# Fitting a minibinder to a bacterial dehydratase

A tyrosine sits near the start of an exposed strand, flanked by a helix and several loops. This is our site on the 3-hydroxymyristoyl/3-hydroxydecanoyl-(acyl carrier protein) dehydratase from Bacteroidota, and the binder is an 82-residue miniprotein. All structures and binding changes here are computed, not measured.

Target: MTPPITHLPSVMSLIPQRPPMVMVDALLSYTATTGAAGLTIAADNLFVQNGQLQEAGVVEHIAQSIALYKGYYYYLQHQPAPMGYIGSIKRMSIYALPEVGATLITELSIIQEFMGVTLVKVRTTLGEELIAEGEMKTVIAESIDK

Starting binder: MAKKKKVKLDIDQEFVPPTVKAVEKSIKEVEKGETPKTSSALGNFGGGLALVNKIKDPKKRKEILDAYREQAKYNEEKYVKR

The predicted pose of the binder on its target:
């Protein structure tokens, strides 16, 4: 399978989150250093209150966009994706809360990667409107030992 | 449509593997109305836990926190040997 990937079971196969925690529904583009992911906000989405996706949901979508990008990287390598987690969130700004029915696009760029730690720059839009931007540092866990 | 709002978030913490124990500790901090201090950790790039306190409806907060707990259990069973 190749981007754009919009079949939800295929998207879900690339990330560890399962309903109701799934906050991406498309991998729209992929290069070695960039990608784009999407989400159409359903009325019953876990993070929706009063018809709006809440701040936690915006950040979760951004994090899962990175997870989806990395899941596709390992898919191309024919390897299982390792466990990863967010190590820090840097200069993240959320400018607006999107409403139910909106389709978000999150564009991401790999800024640096060293020894399992990845610094990713992200920009989330609704059409031409900037919803959020910032950086996340992610960590691939070699193992989560007992 | 989107309602204008600005939130700045900057968390520079030690990396903590997303075990069920680490996620449960962070959930308890959120339940006390605190910013979680031990990790942003939910397995595989979950990041919204730090902002759950901005959600005003306590039933919705509980629903979200329960979902984070269940996701952590799923990830631990899938990726971690006991």
């Amino acid at each position: 399978m190749t981007p754009p990937i919009t079949h939800l079971p295929s998207v879900m196969s690339l990330i560890p989150q399962r309903p109701p925690m799934v906050m991406v529904d498309a991998l729209l583009s992929y290069t070695a250093t960039t990608g784009a992911a999407g989400l159409t906000i359903a009325a019953d989405n876990l993070f929706v209150q009063n018809g709006q996706l809440q701040e936690a949901g915006v950040v979760e979508h951004i994090a899962q966009s990175i997870a989806l990008y990395k899941g596709y990287y390992y898919y191309l390598q024919h390897q299982p994706a390792p466990m990863g987690y967010i190590g820090s969130i840097k200069r993240m700004s959320i400018y607006a809360l999107p409403e139910v029915g909106a389709t978000l696009i999150t564009e991401l760029s790999i800024i640096q990667e060293f020894m399992g730690v990845t610094l990713v720059k992200v920009r989330t839009t609704l059409g031409e409107e900037l919803i959020a931007e910032g950086e996340m540092k992610t960590v691939i866990a070699e193992s989560i030992d007992k | 449509m989107a309602k204008k709002k600005k939130v700045k978030l900057d968390i520079d913490q030690e990396f903590v593997p997303p075990t069920v124990k680490a996620v449960e500790k962070s959930i308890k901090e959120v339940e006390k109305g605190e910013t979680p201090k031990t990790s942003s950790a939910l397995g595989n790039f979950g990041g919204g836990l730090a902002l759950v306190n901005k959600i005003k409806d306590p039933k919705k907060r509980k629903e979200i926190l329960d979902a984070y707990r269940e996701q952590a259990k799923y990830n631990e069973e899938k990726y971690v040997k006991r």

Each design modifies the baseline, the best binder so far. Residues belong to the binder unless marked as the target's.

## Phe15 to His, Leu51 to Trp

Q: Phe15 rests on target Gly87, and Leu51 on target Glu55, Ala56 and Val59. Do different shapes help?

A: Predicted affinity holds level. His15 hydrogen-bonds to target Gly87's backbone and Trp51 reaches target Met92, but Asp12 loses its salt bridge to target Lys90, possibly offsetting them.

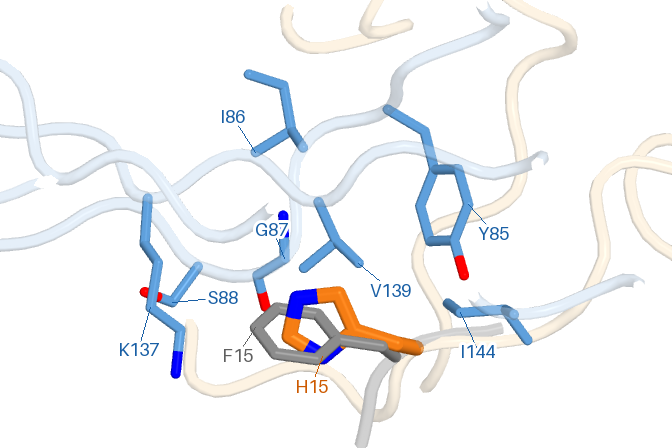
Phe15 to His near target Tyr85 and Gly87, with the old side chain gray, the new orange and target residues blue. These views use one predicted model apiece and draw its polar contacts as dashes; the text counts only contacts that most of the models share.

## Ala41 to Gly, Asn44 to Phe

Q: Ala41 has no steady contact, while Asn44 bonds backbone to backbone with target Gly84. What happens when this loop changes?

A: The pair is predicted to strengthen binding and becomes the baseline. Phe44 keeps that bond and nestles against target Ala67, Gly84, Tyr85 and Thr138. Burying a ring between helix and strand plausibly helps, though Gly41 could contribute flexibility.

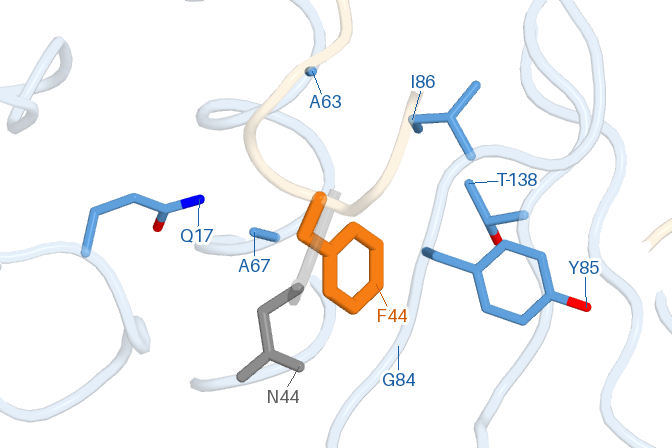
Asn44 to Phe among target Ala67, Gly84, Tyr85 and Thr138.

## Pro18 to Phe, Phe44 to Ile, Leu51 to Asn, Val80 to Phe

Q: Pro18 touches target Tyr85, Phe44 lies between helix and strand, Leu51 meets the target helix, and Val80 is free. How does this reshuffle fare?

A: The modelled interaction is about as strong. Ile44 leaves the pocket, Phe18 loses contact and Asn51 releases target Val59. New packing by Phe80 on target Met83, and by Phe15 along the strand, may compensate.

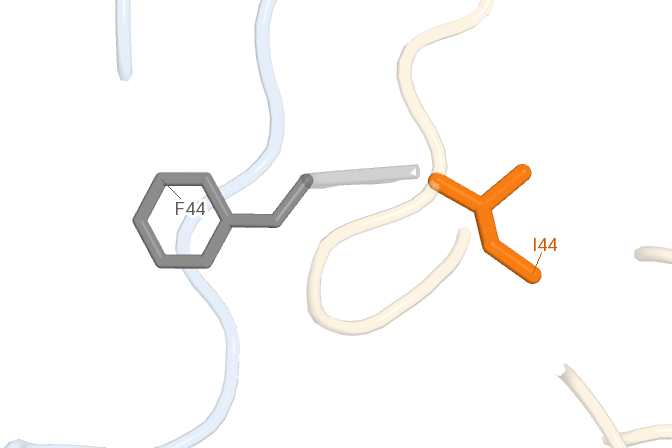
Phe44 to Ile, with the old binder laid onto the new pose.

## Asp10 to Asn, Lys56 to Asp

Q: Asp10 grazes target Lys90 and its neighbors, and Lys56 grazes target Gln49. Do their charges matter?

A: The calculation is indifferent. Both replacements stay peripheral, where water probably screens charge.

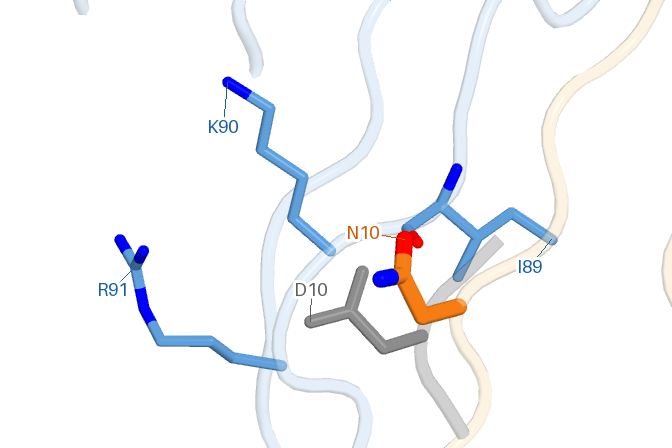
Asp10 to Asn near target Ile89, Lys90 and Arg91.

## Met1 to Arg, Leu9 to Pro, Asp10 to Phe, Lys60 to Arg

Q: Met1, Leu9 and Lys60 hydrogen-bond to target Glu99, Met92 and Leu46 respectively, and Asp10 makes only light contact. What follows?

A: Predicted affinity falls. Arg60 adds a bond to target Val48 and Phe10 pairs with target Met92, but Arg1 loses its bond, and strand pairing breaks at positions 7, 9 and 11. Proline, lacking a backbone NH, is the likeliest cause.

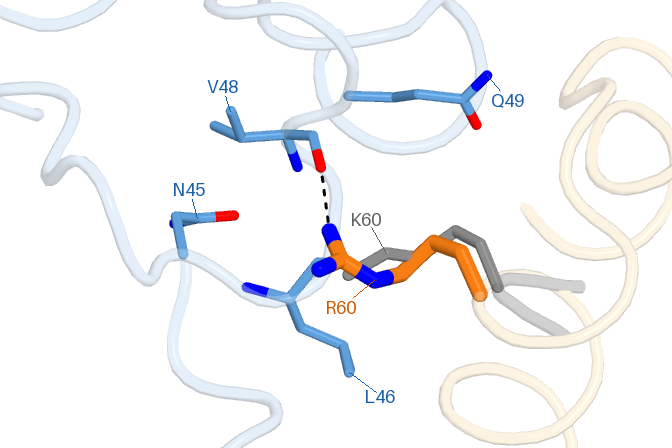
Lys60 to Arg beside target Leu46 and Val48.

## Phe15 to Met, Lys56 to Gln, Gln71 to Leu, Tyr79 to Ile

Q: Phe15 covers target Tyr85, Lys56 skims target Gln49, Gln71 bonds to the backbone of target Pro16 and Arg18, and Tyr79 touches target Pro16 and Met83. What do these replacements do?

A: The set is strongly disfavored by the calculation. The binder shifts, and although Met15 and Gln56 find new contacts, Ile79 releases target Pro16. Leucine's side chain cannot make Gln71's hydrogen bonds, which may explain part of the loss.

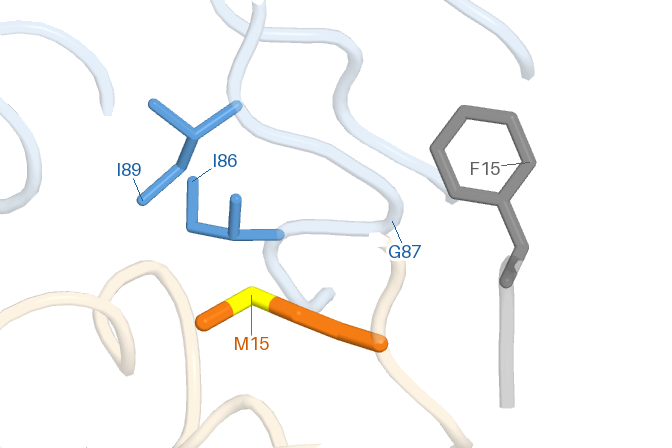
Phe15 to Met near target Ile86, Gly87 and Ile89, with the old binder overlaid on the new pose.

## Leu9 to Phe, Asp57 to His, Ala67 to Glu, Val80 to Leu

Q: Leu9 leans on target Ile89, Asp57 brushes target Gln49, Ala67 meets target Leu46, and Val80 is free. Does extra bulk pay?

A: Predicted binding barely moves. All four add packing, notably Phe9 against target Val59, Met92 and Ile94, but hydrogen bonds lost elsewhere may cancel the benefit.

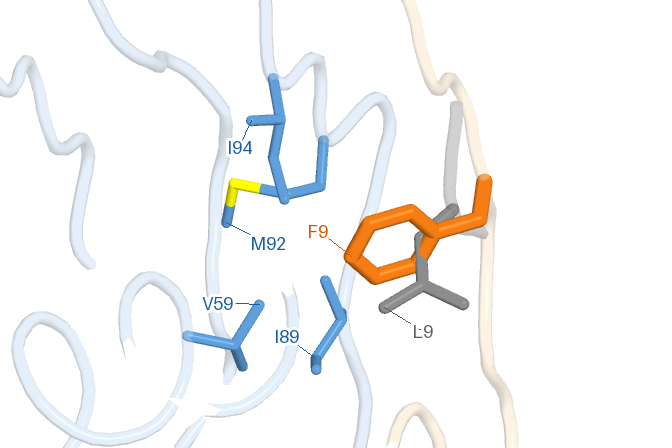
Leu9 to Phe among target Val59, Ile89, Met92 and Ile94.

## Met1 to Ile, Arg82 to Lys

Q: Met1's backbone bonds to target Glu99, while Arg82 has no steady partner. Are the ends sensitive?

A: Modelled affinity is essentially unchanged. Ile1 also bonds through its backbone and Lys82 stays free, so these side chains seem to matter little.

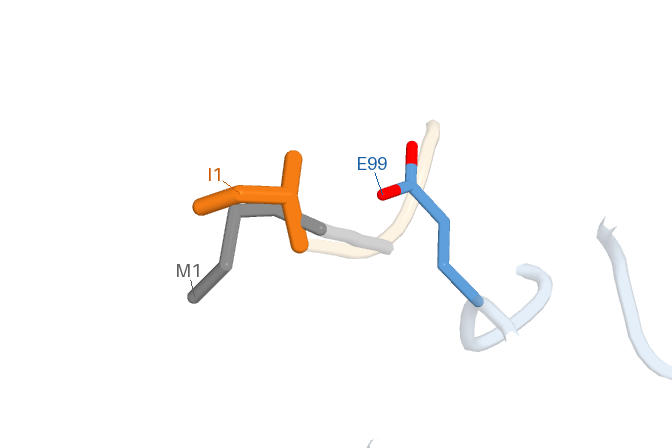
Met1 to Ile beside target Glu99.

## Gln13 to Tyr, Leu42 to Trp

Q: Gln13 hardly reaches target Gly87, and Leu42 sits on target Ile86. What do aromatics do here?

A: The modelled interaction gets stronger, giving a new baseline. Tyr13 lies across target Ile86, Gly87 and Ile89 and pairs with Gly87's backbone, while Trp42 settles on target Met83. Glycine leaves room for a neighboring ring, and either substitution could help by covering nonpolar surface.

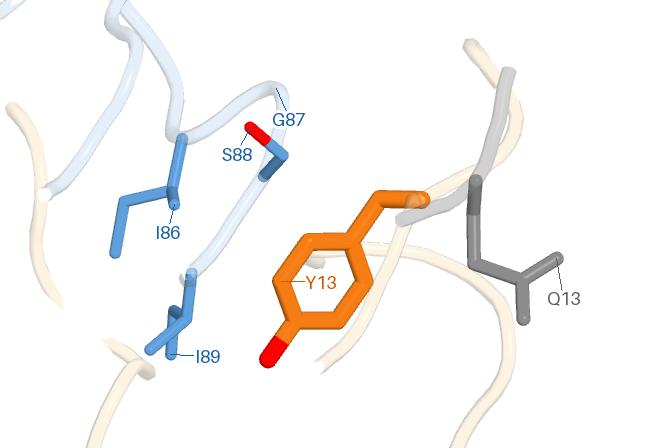
Gln13 to Tyr against target Ile86, Gly87 and Ile89.

## Asp10 to Ser, Glu63 to Asp

Q: Asp10 now forms a salt bridge with target Lys90, and Glu63 rests on target Leu46. Does shortening them matter?

A: The calculation shows no preference. Ser10 loses the bridge but still bonds to target Arg91's backbone, and Asp63 mostly withdraws. Neither lost contact appears essential.

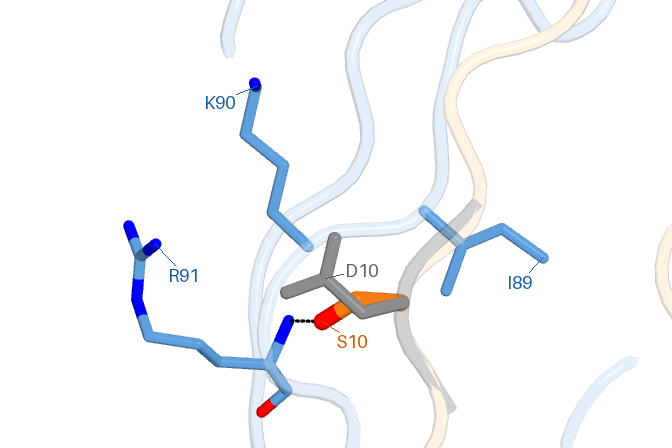
Asp10 to Ser beside target Lys90 and Arg91.

## Lys5 to Gln, Lys56 to Val

Q: Lys5 skims target Ile94 and Tyr95, and Lys56 skims target Gln49. What does removing their charges do?

A: Predicted affinity stays put. The replacements make similarly faint contacts, so there is probably little to lose.

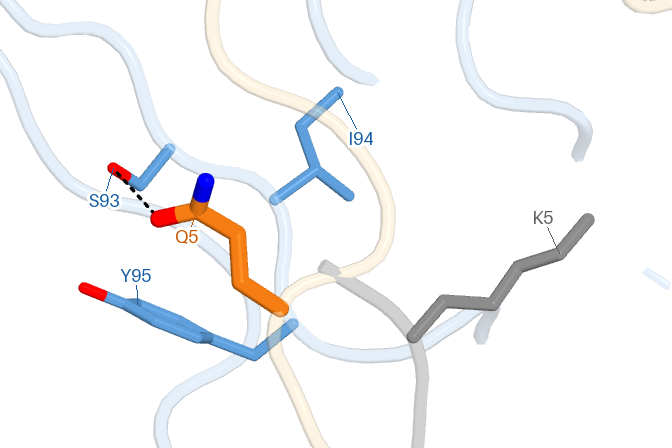
Lys5 to Gln near target Ile94 and Tyr95, with the old binder overlaid on the new pose.

## Ala2 to Lys, Phe45 to Ala

Q: Ala2 lightly touches the target near Leu97, and Phe45 leans on target Gln17. How does trading bulk fare?

A: It is neutral in the calculation. Lys2 has no steady partner and Ala45 only grazes target Glu60, suggesting this ring is dispensable.

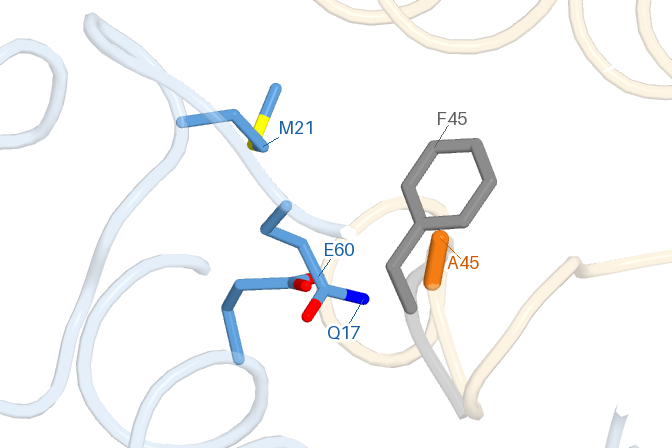
Phe45 to Ala near target Gln17, Met21 and Glu60.

## Trp42 to Tyr, Val52 to Met

Q: Trp42 covers target Met83, while Val52 brushes target Ala56. Do their shapes matter?

A: Modelled binding remains comparable. Met52 stays marginal, and Tyr42 keeps target Met83 while adding target Ala141, so either ring apparently serves.

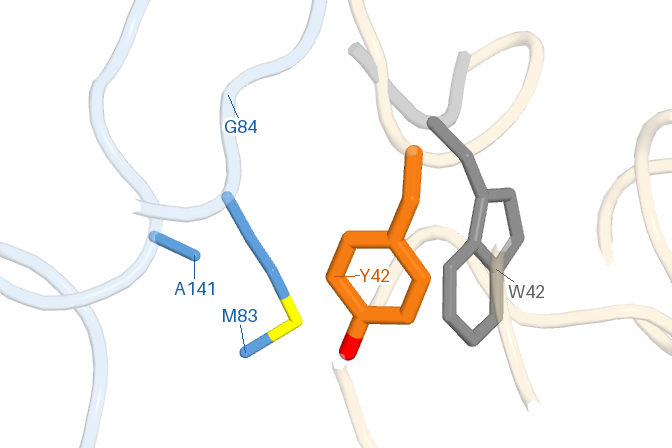
Trp42 to Tyr beside target Met83 and Ala141.

## Lys8 to Glu, Phe15 to Ile, Lys28 to Glu, Thr38 to Ser

Q: Lys8 grazes target Met92 and Ser93, Phe15 touches target Tyr85, and Lys28 and Thr38 have no steady contacts. What results?

A: Predicted affinity rises, and all four enter the baseline. Ile15 keeps target Tyr85, Glu8 lightly touches target Arg91, and Lys3 and Lys5 settle on target Tyr95. Contacts offer no clear explanation, though isoleucine suits strands and glutamate may complement the nearby arginine.

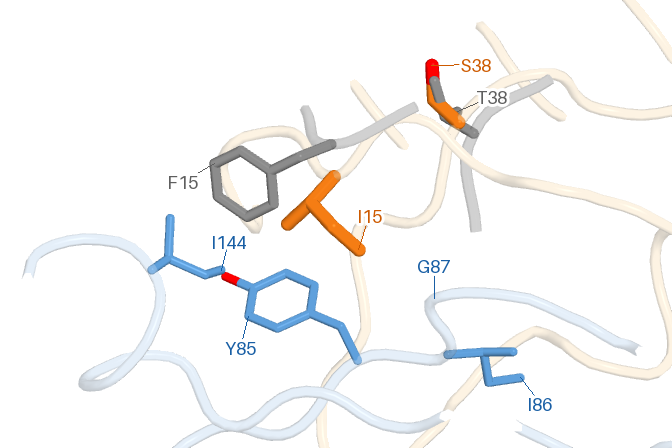
Phe15 to Ile and Thr38 to Ser near target Tyr85, Ile86 and Gly87.

## Glu8 to Lys, Tyr13 to Gln, Ile15 to Phe, Phe44 to Asn

Q: Glu8 is peripheral, Tyr13 and Ile15 line the target strand, and Phe44 is enclosed between it and the helix. What if all four revert?

A: The reversal is predicted to weaken binding sharply. Lys8 stays peripheral and Phe15 moves to target Ile86 and Gly87. Gln13 and Asn44 give up both packing and backbone bonds, probably the main cost.

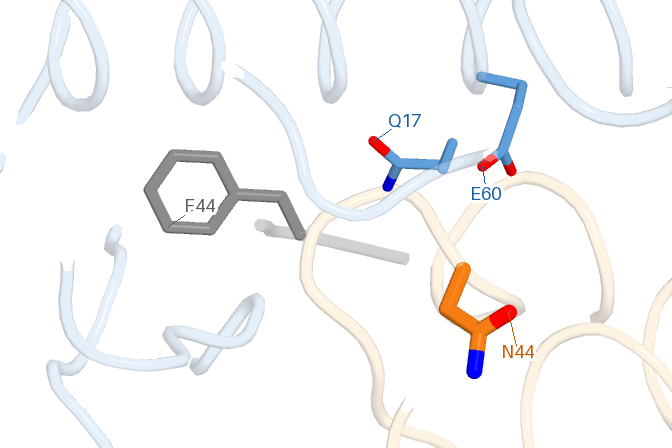
Phe44 to Asn near target Gln17 and Glu60, with the old binder overlaid on the new pose.

## Val7 to Ile, Leu9 to Phe

Q: Both pair with the target strand, Val7 touching target Glu55 and Leu9 target Ile89. Do larger hydrophobes help?

A: The calculation rates them about equal. Pairing survives, and Ile7 adds target Ile94 while Phe9 adds target Val59 and Met92. The smaller residues may already suffice.

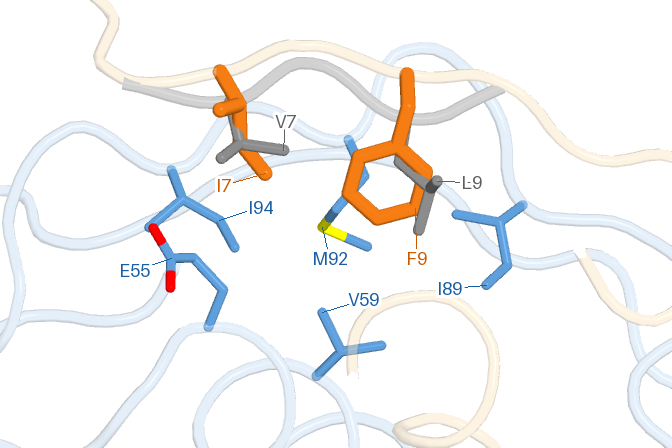
Val7 to Ile and Leu9 to Phe near target Val59, Ile89, Met92 and Ile94.

## Lys5 to Arg, Val16 to Glu, Pro18 to Asp, Phe45 to Tyr

Q: Lys5 rests on target Ser93 and Tyr95, and Pro18 on target Met83. Val16 and Phe45 graze target Tyr85 and Gln17 respectively. How does more polarity fare?

A: The modelled interaction gets weaker. Arg5, Glu16 and Tyr45 keep similar contacts, but Asp18 detaches and Phe44 loses its bond to target Gly84. Acids may suit this largely nonpolar patch poorly.

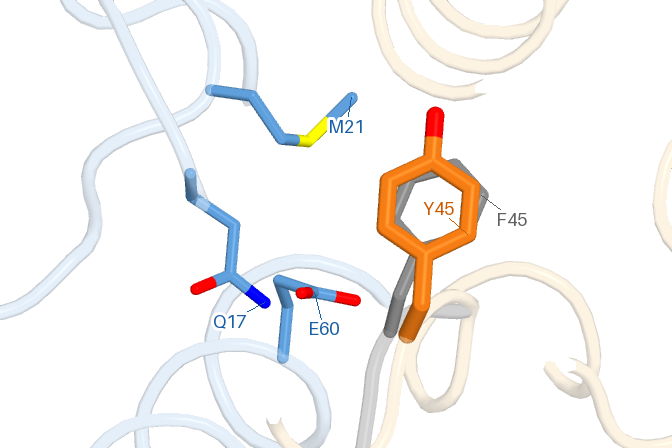
Phe45 to Tyr near target Gln17, Met21 and Glu60.

## Val7 to Lys, Pro18 to Leu, Gly41 to Ile, Phe45 to Met

Q: Val7 contacts target Glu55 and Pro18 target Met83, while Gly41 and Phe45 barely reach the target. What changes?

A: These substitutions are predicted to weaken binding. Leu18 and Met45 find new packing, but Lys7 releases target Glu55, Trp42 unpairs from target Gly84, and Phe44 loses target Ile66 and Ile86. Ile41 may distort the loop.

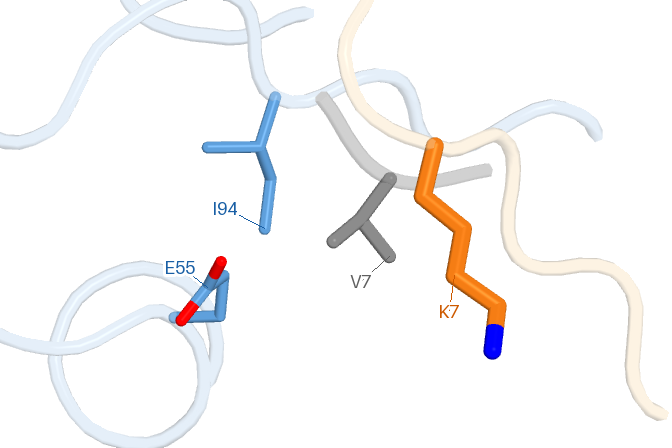
Val7 to Lys near target Glu55 and Ile94.

## Lys3 to Arg, Val16 to Ala

Q: Lys3 lies on target Tyr95 and bonds to target Leu130's backbone, while Val16 brushes target Tyr85. Is either particular?

A: Predicted affinity is steady. Arg3 keeps the packing without the bond and Ala16 stays marginal, suggesting both positions are tolerant.

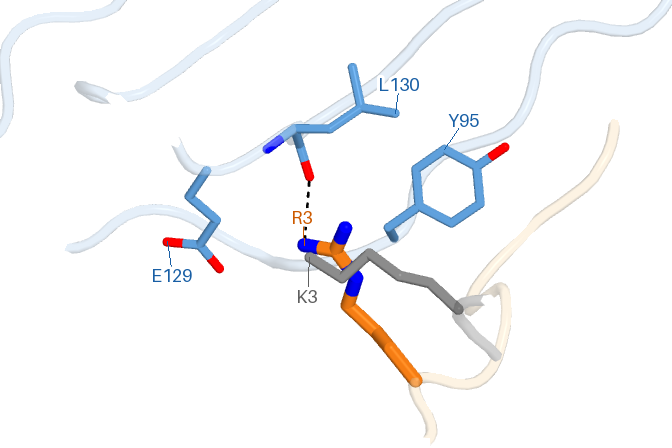
Lys3 to Arg near target Tyr95, Glu129 and Leu130.

## What this target wants

The best design carries Lys8 to Glu, Gln13 to Tyr, Phe15 to Ile, Lys28 to Glu, Thr38 to Ser, Ala41 to Gly, Leu42 to Trp and Asn44 to Phe. It is predicted to bind far more strongly than the start, with a confidently modelled interface.

Final binder: MAKKKKVELDIDYEIVPPTVKAVEKSIEEVEKGETPKSSSGWGFFGGGLALVNKIKDPKKRKEILDAYREQAKYNEEKYVKR

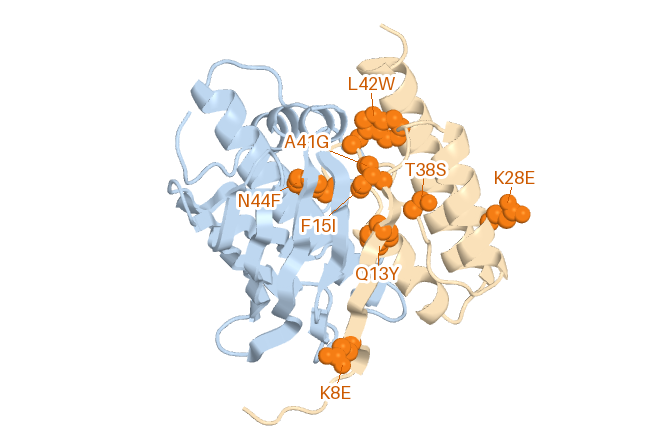
The final complex, target pale blue and binder pale orange, with changed side chains as orange spheres.

The predictions favor a binder strand paired along target Gly87 to Ile94, with nonpolar side chains at 7, 9 and 15 and tyrosine at 13. They favor an aromatic at 42 over target Met83, and phenylalanine at 44 between target Ala67 and Tyr85, although one design breaks even without it. Gly47, Gly48 and Tyr68 hydrogen-bond to target Glu60 and are never varied, while polar Gln71 holds the target's Pro16 to Arg18 loop.

The calculation disfavors designs with proline in the paired strand, leucine at 71, acids at 16 and 18, bulk at 41, or polar residues replacing both rings at 13 and 44. Each arrives with other substitutions, so individual blame remains an inference.